# Mutating an antibody Fv against a WXG100 protein

## The starting design

The starting design was an antibody Fv lying across the helices of a WXG100 family type VII secretion target from Nonomuraea. All structures and binding effects described here were computed, not measured.

Target: MADLMTDMVPNPLYEALREAEQKITPLIENATRAIEQSYKEFHSGRIWVGPTAKLFDAQLELHRSRVVRAGADILEDIREKMAGLPRQVDEKQALALTRQYDLR

Starting design: VH: EVQLQQSGAELVKPGASVKLSCTSSGFTDPFIYMQWVKQRPEEGLEWIGRILPIDGDTKYDPKFQGKATITVDTSSNTAYLQLNSLTSEDTALYYCTRQDFPGYRILDYWGQGTLVTVSA VL: DIQMTQSPASLSASVGETVTITCRASGNIGSYLSWFQQKQGKSPQLLVYSASNLADGVPSRFSGSGSGTQYSLKINSLQPEDFGTYYCQHYIKYPFTFGGGTKLEIK

This is the structural model for those sequences.
């Protein structure tokens, strides 16, 4: 009986990705909100003058776009990798994955 | 007081195209994703696709590839759904819905729906 | 693509009853699943996200559960305002497909 069944354990790569998503999500959310608040404050109560103000505004918008895009990409990529992984693997596979990706 | 306001009903002929709009108001953050959903009479919901407004990136369900085009005008906080080569199977309610961030919680903001009727 | 199979397609129940609606995914969706309620003539509204988290303002008589490929929405002590159509949707990877819906009618 025991020889006919392989013990299944949580896939350590799947669990590492889920943990990463949980830790990263609030950081990305906070960074996105901080950029948005700075953007609103820059445009609130200010008088726009000259080419220098236009250049700064263009740079601020570019950085805002990059932060939002990077956050979306990271989280979508994590989910898509998790969707391609089994939730559980046998113990031999778990050890191999732990070694391959330098997990705990 | 957040809302998604969609454009009015459309009555169009087969073979034509139509462009629907969805305008966000009252949100303090930029909308992160705008999605479009189709509902034919007496049928369920079908996901069409989504756009990331900050750079215009889109993803579609393969069965809407070529039929649907999602665009955005960020200066007016408006997303658009264009439907080409209309047939009777395109007669449906079309909803826009907003997702605030892709990685964790999906906030539920839906427009009121736009009815498109394709009639000879 | 991951397909969602929702059952039952329709359900009749009386006020005060407890009902359960199920969704089965054709692949592991990792609890990236939402439940929506659509009342006649209205837009869908989010009830549950991440399989088990109630959206803001949703009564505690609603509960979601499940993991892997099998998920359920339970409505305790059914109220008159709970009648309508319920949909599940996964969001682990594109396309974000919906279940076929469950029409809940008063009897």
């Amino acid at each position: 009986m025991a020889d006919l069944m392989t013990d299944m354990v949580p896939n350590p790569l799947y669990e590492a990705l889920r943990e990463a998503e949980q830790k990263i999500t609030p950081l990305i959310e906070n960074a996105t909100r901080a950029i948005e608040q700075s953007y609103k404050e820059f445009h609130s109560g200010r008088i726009w003058v000259g080419p220098t103000a236009k250049l700064f505004d263009a740079q601020l918008e570019l950085h805002r776009s990059r932060v939002v895009r990077a956050g979306a990409d990271i989280l979508e990529d994590i989910r898509e990798k998790m969707a391609g992984l089994p939730r559980q693997v046998d113990e031999k596979q778990a050890l191999a994955l732990t070694r391959q990706y330098d997990l705990r | 007081e957040v809302q998604l306001q969609q454009s009015g009903a459309e009555l169009v002929k087969p073979g034509a195209s139509v462009k629907l709009s969805c305008t966000s108001s009252g949100f303090t953050d930029p909308f992160i994703y705008m999605q479009w959903v189709k509902q034919r009479p007496e049928e369920g919901l079908e996901w069409i696709g989504r756009i990331l407004p900050i750079d215009g990136d889109t993803k579609y369900d393969p069965k809407f590839q070529g039929k649907a085009t999602i665009t955005v005008d960020t200066s007016s906080n408006t997303a658009y759904l264009q439907l080409n080569s209309l047939t009777s199977e395109d007669t449906a309610l079309y909803y826009c819905t907003r997702q605030d961030f892709p990685g964790y919680r999906i906030l539920d903001y839906w427009g009121q729906g736009t009815l498109v009727t394709v009639s000879a | 693509d991951i397909q969602m199979t929702q059952s039952p397609a329709s359900l009749s129940a009386s006020v005060g009853e407890t009902v359960t609606i199920t969704c089965r995914a054709s692949g592991n969706i990792g609890s990236y699943l939402s439940w929506f309620q659509q009342k006649q003539g209205k837009s869908p509204q989010l009830l549950v996200y991440s399989a088990s988290n109630l959206a803001d303002g949703v009564p505690s008589r609603f509960s979601g559960s499940g993991s892997g490929t099998q998920y359920s929405l339970k409505i305790n002590s059914l109220q008159p305002e709970d009648f309508g159509t319920y949909y599940c949707q996964h969001y682990i990877k594109y396309p974000f497909t919906f279940g076929g819906g469950t029409k809940l009618e008063i009897k």

Numbering runs sequentially along each chain, without an antibody scheme.

Heavy-chain D55 and D57 formed salt bridges with target R69. Target E76 paired with heavy-chain R50 and took hydrogen bonds from heavy-chain Y33 and light-chain Y94. CDR-H3 lay against target T25, E29, G71, L75 and R79, while the light chain also reached E21, E80, A83 and R87. Each mutant was built on and compared with the parent, the best design up to that point.

## Heavy-chain G103→S and light-chain Y32→H

G103 in CDR-H3 grazed target T25 and R79. Y32 in CDR-L1 hydrogen-bonded to target E21 and packed against E21 and R79. The pair was predicted to be helpful and became the parent. H32 preserved those contacts with a smaller ring, and S103 brushed target T25 and E29. Such similar contacts did not explain the gain or show which mutation supplied it.

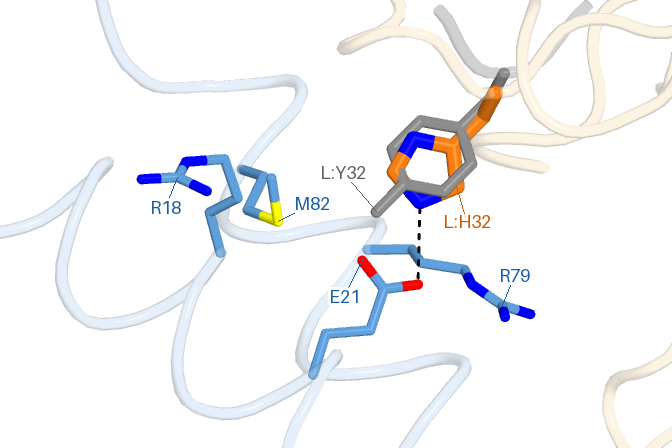
Light-chain Y32→H near target E21 and R79, with the old side chain gray, the new one orange and target residues blue. These views use one predicted model apiece and draw its polar contacts as dashes; the discussion ignores those that don't recur across predictions.

## Heavy-chain F101→V and S103→D

In the new parent, F101 in CDR-H3 rested on target R79, and S103 lightly touched T25 and E29. The mutant ranked far lower and could not be placed reliably on the target. Losing the ring, bringing a carboxylate near target E29, or both may have been responsible.

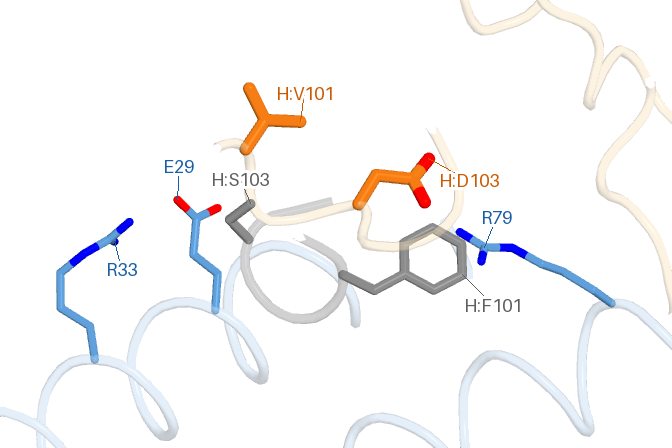
Heavy-chain F101→V and S103→D overlaid on the parent's pose, near target E29, R33 and R79.

## Heavy-chain Y33→L and P102→N

Y33 in CDR-H1 hydrogen-bonded to target E76, while P102 in CDR-H3 skimmed T25, I28 and E29. The predicted effect was strongly negative, with no dependable binding pose. Leucine cannot make that hydrogen bond, and asparagine may have loosened the loop, but their effects could not be separated.

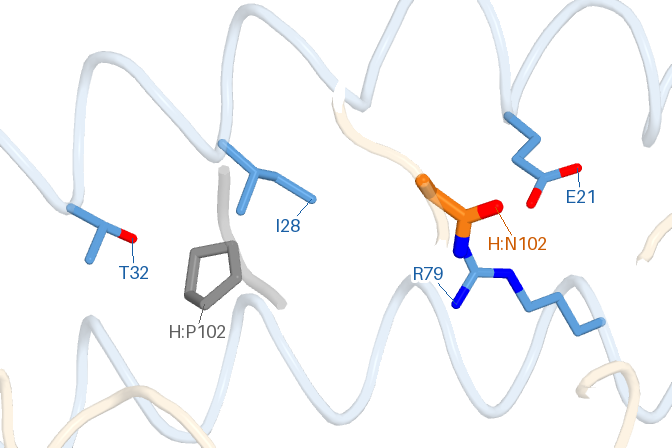
Heavy-chain P102→N overlaid on the parent's pose, near target I28, T32 and R79.

## Heavy-chain I54→V

I54 in CDR-H2 lay against target R64, S65 and V68. Shortening it was predicted to be harmless but no improvement, so isoleucine stayed. Valine still covered S65 and V68, suggesting that the lost contact with R64 mattered little.

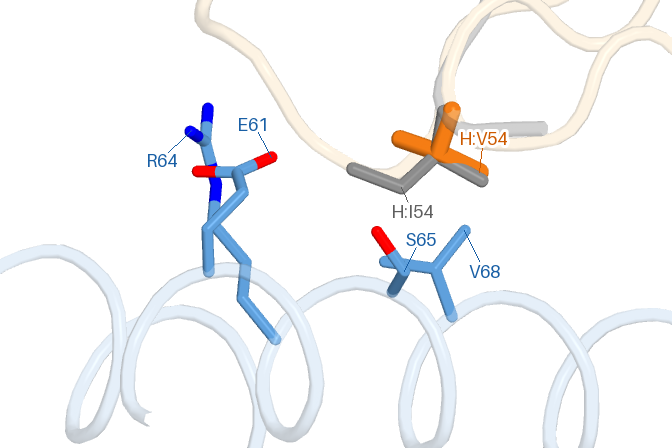
Heavy-chain I54→V beside target R64, S65 and V68.

## Heavy-chain Y33→P

This mutation alone replaced the tyrosine that hydrogen-bonded to target E76. It was expected to reduce affinity sharply, and no convincing pose emerged. Proline offers no donor to the glutamate and may also have distorted CDR-H1.

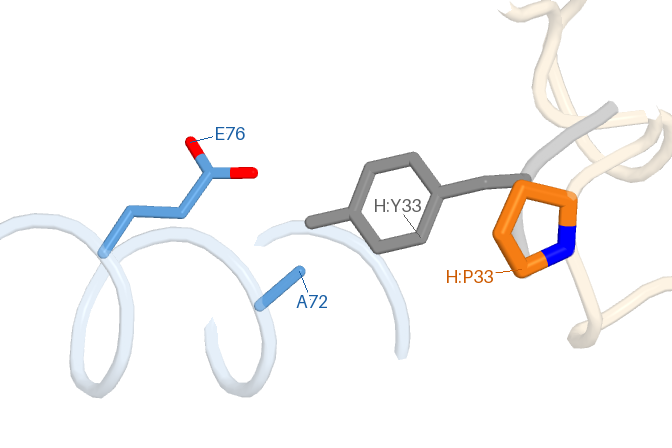
Heavy-chain Y33→P near target A72 and E76.

## Heavy-chain Y33→Q and S103→A

Y33 supplied its bond to target E76, and S103 sat at the fringe of T25 and E29. This mutant ranked lower than the parent. Q33 held no lasting target contact, while A103 grazed target T25, E29 and R79. Glutamine can donate hydrogen bonds but probably lacked tyrosine's reach, although losing the serine hydroxyl may also have contributed.

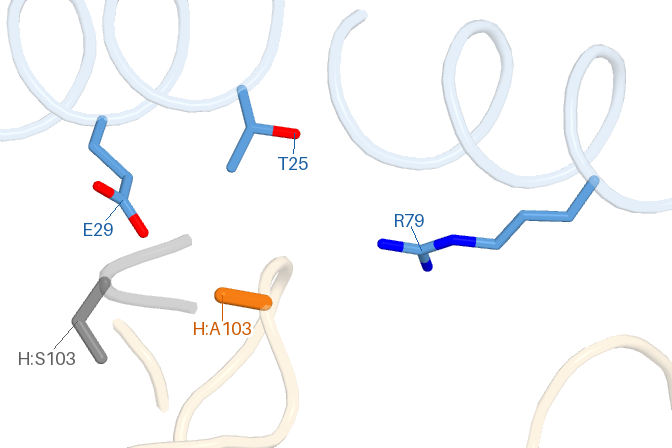
Heavy-chain S103→A near target T25, E29 and R79, with the parent overlaid on the mutant's pose.

## Heavy-chain P30→L

P30 in CDR-H1 packed against target E36. The predicted effect was neutral, and proline was retained. Leucine additionally reached target T32, R64 and V68, and heavy-chain P102 settled against I28. The wider contact may have been offset by the loss of proline's rigidity.

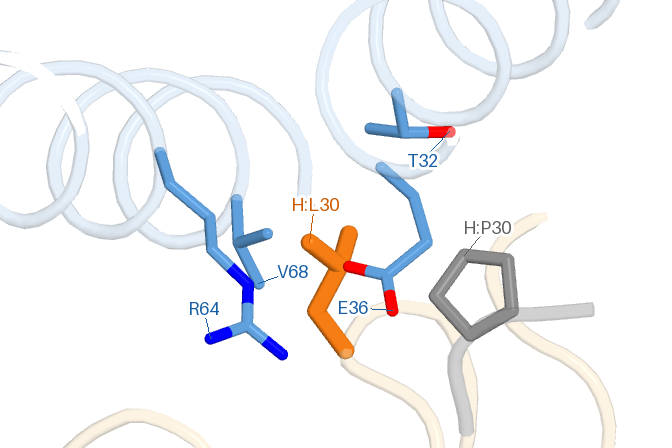
Heavy-chain P30→L among target T32, E36, R64 and V68.

## Heavy-chain Y33→R and light-chain N28→T

Y33 bonded to target E76, and N28 in CDR-L1 leaned on target loop residue R87. Together the mutations were predicted to be very harmful, leaving the pose uncertain. Arginine could in principle pair with E76, but might have been repelled by heavy-chain R50, already paired there. The threonine's share was unknown.

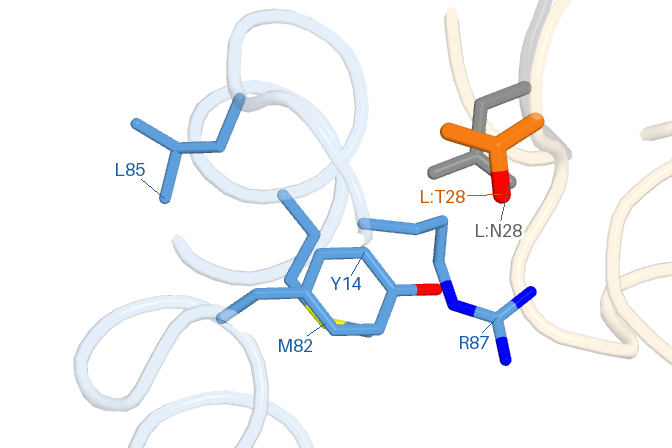
Light-chain N28→T near target Y14, M82 and R87.

## Light-chain Y91→F

Y91 in CDR-L3 made only glancing contact with target R79. Removing its hydroxyl was expected to reduce affinity. F91 had no persistent target contact, but so small a change at the interface hardly explained the loss. The hydroxyl may have helped organize the binder's own loops.

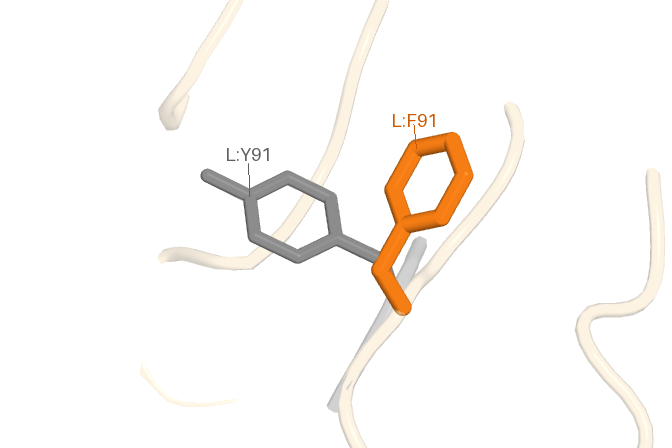
Light-chain Y91→F, with no target residue close enough to be drawn.

## Light-chain H32→K and K93→Y

H32 hydrogen-bonded to target E21 and packed on E21 and R79, while K93 in CDR-L3 lay over E80 and A83. The mutant ranked much lower, without a trustworthy pose. Lysine at 32 may have packed less well than a ring, and tyrosine at 93 removed a positive charge beside target E80. Either could have mattered.

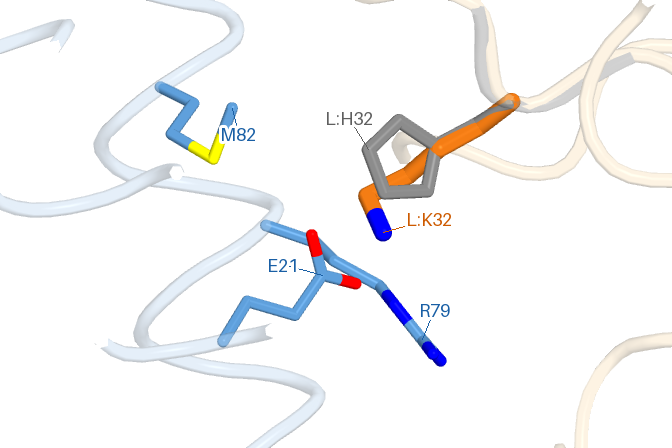
Light-chain H32→K overlaid on the parent's pose, near target E21, R79 and M82.

## Heavy-chain L52→E and light-chain Y91→R

L52 in CDR-H2 brushed target R69 and A72, and Y91 brushed R79. A large reduction in affinity was expected, and no reliable pose was found. Both mutations introduced charge, plausibly at a cost: glutamate near the already acidic heavy-chain D55 and D57, and arginine near target R79.

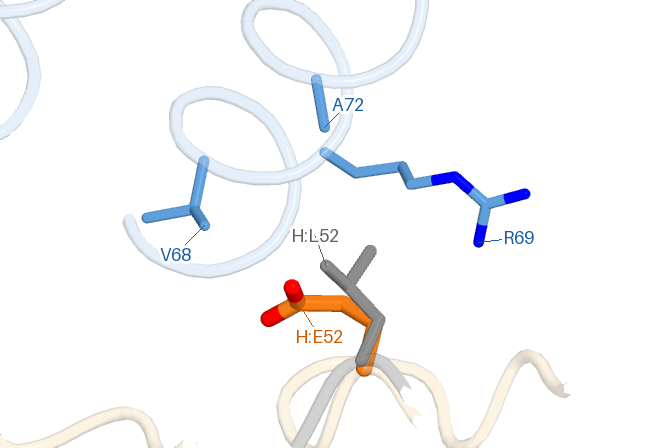
Heavy-chain L52→E overlaid on the parent's pose, near target V68, R69 and A72.

## Heavy-chain P102→Y

P102 only skimmed target T25, I28 and E29. Tyrosine was expected to enhance affinity, and this mutant became the parent. Y102 packed against target I28, E29 and T32, and its backbone hydrogen-bonded to R79. The large ring probably filled space between the helices that proline left open.

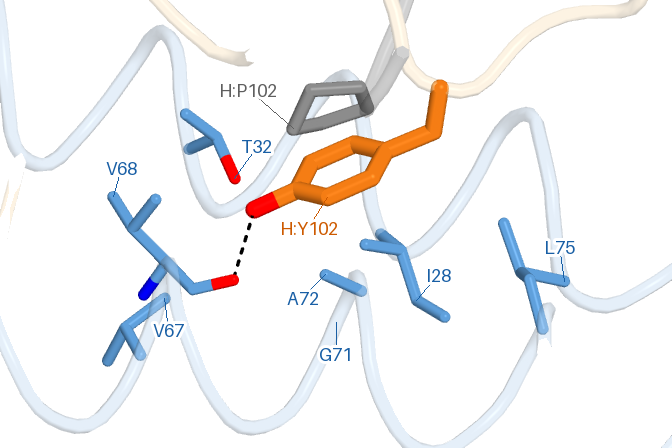
Heavy-chain P102→Y among target I28, T32, V68, G71, A72 and L75.

## Heavy-chain D29→L and Y104→R

D29 in CDR-H1 had no stable target contact, and Y104 in CDR-H3 grazed target R79. The predicted effect was negative. L29 likewise made no steady contact, R104 just reached target T25, and heavy-chain Y102 lost its backbone bond to R79. A shift in CDR-H3 was a possible cause, though neither mutation was tested alone.

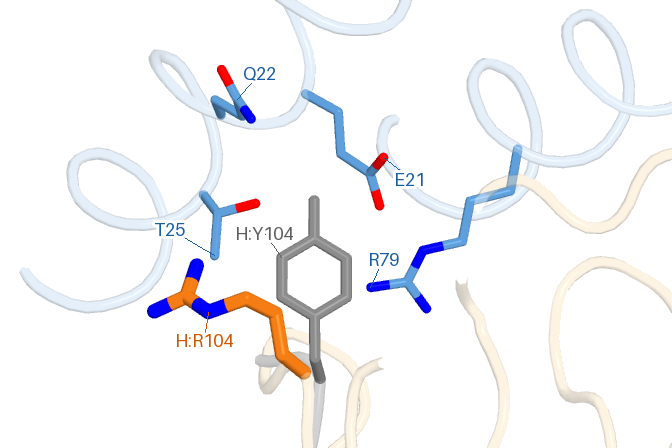
Heavy-chain Y104→R near target E21, T25 and R79.

## Heavy-chain L52→Q and light-chain Y91→H

L52 lay at the edge of target R69 and A72, and Y91 at the edge of R79. The combination was predicted to be severely harmful. Q52 grazed target V68, R69 and A72, H91 had no steady contact, and heavy-chain F31 gained packing on V68. These modest changes did not account for the drop, so the original side chains may have supported the binder's shape.

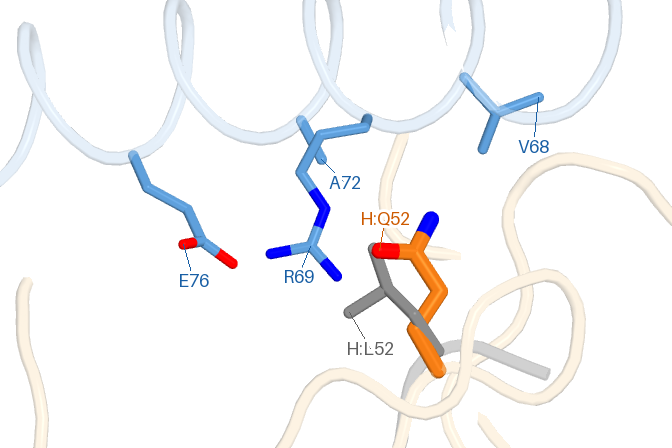
Heavy-chain L52→Q near target V68, R69, A72 and E76.

## Heavy-chain D29→G and F101→H

In the current parent, neither D29 nor F101 touched the target consistently. The mutant ranked higher and became the parent. H101 packed on target E29 and hydrogen-bonded to R33, while G29 brushed R33 and K40. Elsewhere in the heavy chain, P30 packed on target R33, and the backbones of D100 and Y102 bonded to target R33 and E29, respectively. A polar ring likely suited this charged patch, and glycine may have let CDR-H1 settle closer, but the credit could not be divided.

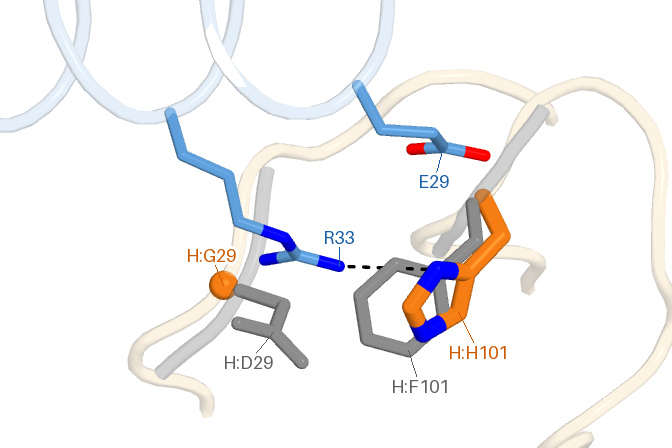
Heavy-chain F101→H and D29→G, with target E29 and R33.

## Heavy-chain D100→K and light-chain I92→V

The backbone of D100 in CDR-H3 bonded to target R33, and I92 in CDR-L3 packed on R79 and A83. The predicted effect was strongly negative. V92 kept its contacts, but K100 lost its hold. Heavy-chain P30 no longer packed on target R33, light-chain N28 lost a hydrogen bond to R87, and light-chain K93 left A83. Reversing the charge near R33 was a plausible cause, though valine could not be excluded.

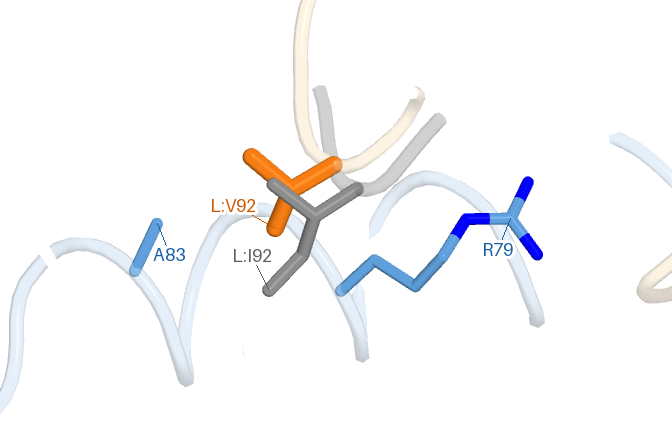
Light-chain I92→V beside target R79 and A83.

## The final design and what the target wants

The best design carried heavy-chain D29→G, F101→H, P102→Y and G103→S with light-chain Y32→H. It ranked far higher than the start, with a confidently predicted interface.

Final design: VH: EVQLQQSGAELVKPGASVKLSCTSSGFTGPFIYMQWVKQRPEEGLEWIGRILPIDGDTKYDPKFQGKATITVDTSSNTAYLQLNSLTSEDTALYYCTRQDHYSYRILDYWGQGTLVTVSA VL: DIQMTQSPASLSASVGETVTITCRASGNIGSHLSWFQQKQGKSPQLLVYSASNLADGVPSRFSGSGSGTQYSLKINSLQPEDFGTYYCQHYIKYPFTFGGGTKLEIK

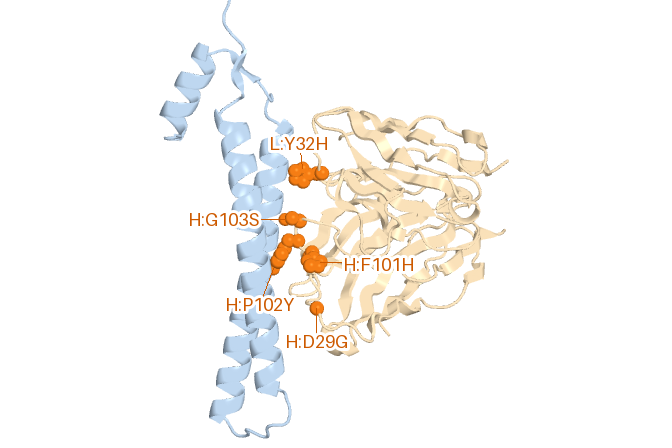
The final complex, with the target pale blue, the binder pale orange and side chains that differ from the start as orange spheres.

The predictions favored a large aromatic residue at heavy-chain 102. In the final model, this tyrosine lay between target I28, E29 and T32 on one side and V68, G71, A72 and L75 on the other, hydrogen-bonding to T32 and the V68 backbone. Beside it, the favored loop had a polar ring, H101, at target E29 and R33, and a small hydroxyl side chain, S103, bonded to R79.

The favored designs also matched the target's charges. Heavy-chain D55 and D57 met target R69, while heavy-chain Y33 and R50 and light-chain Y94 surrounded E76. Light-chain H32 served target E21, N28 bonded to Y14 and R87, and K93 lay beside E80. Aliphatic heavy-chain L52 and I54 and light-chain I92 covered helical surface at target A72, V68 and A83.

Heavy-chain 30 and 54 tolerated the nonpolar swaps tried, without predicted gain. Every mutant that replaced heavy-chain Y33 or light-chain Y91 ranked lower, so the predictions argued for keeping both. On the weaker evidence of paired mutations, they also argued against polar residues at heavy-chain 52, a negative charge at heavy-chain 103, and positive charges at heavy-chain 100 or 104 or light-chain 32.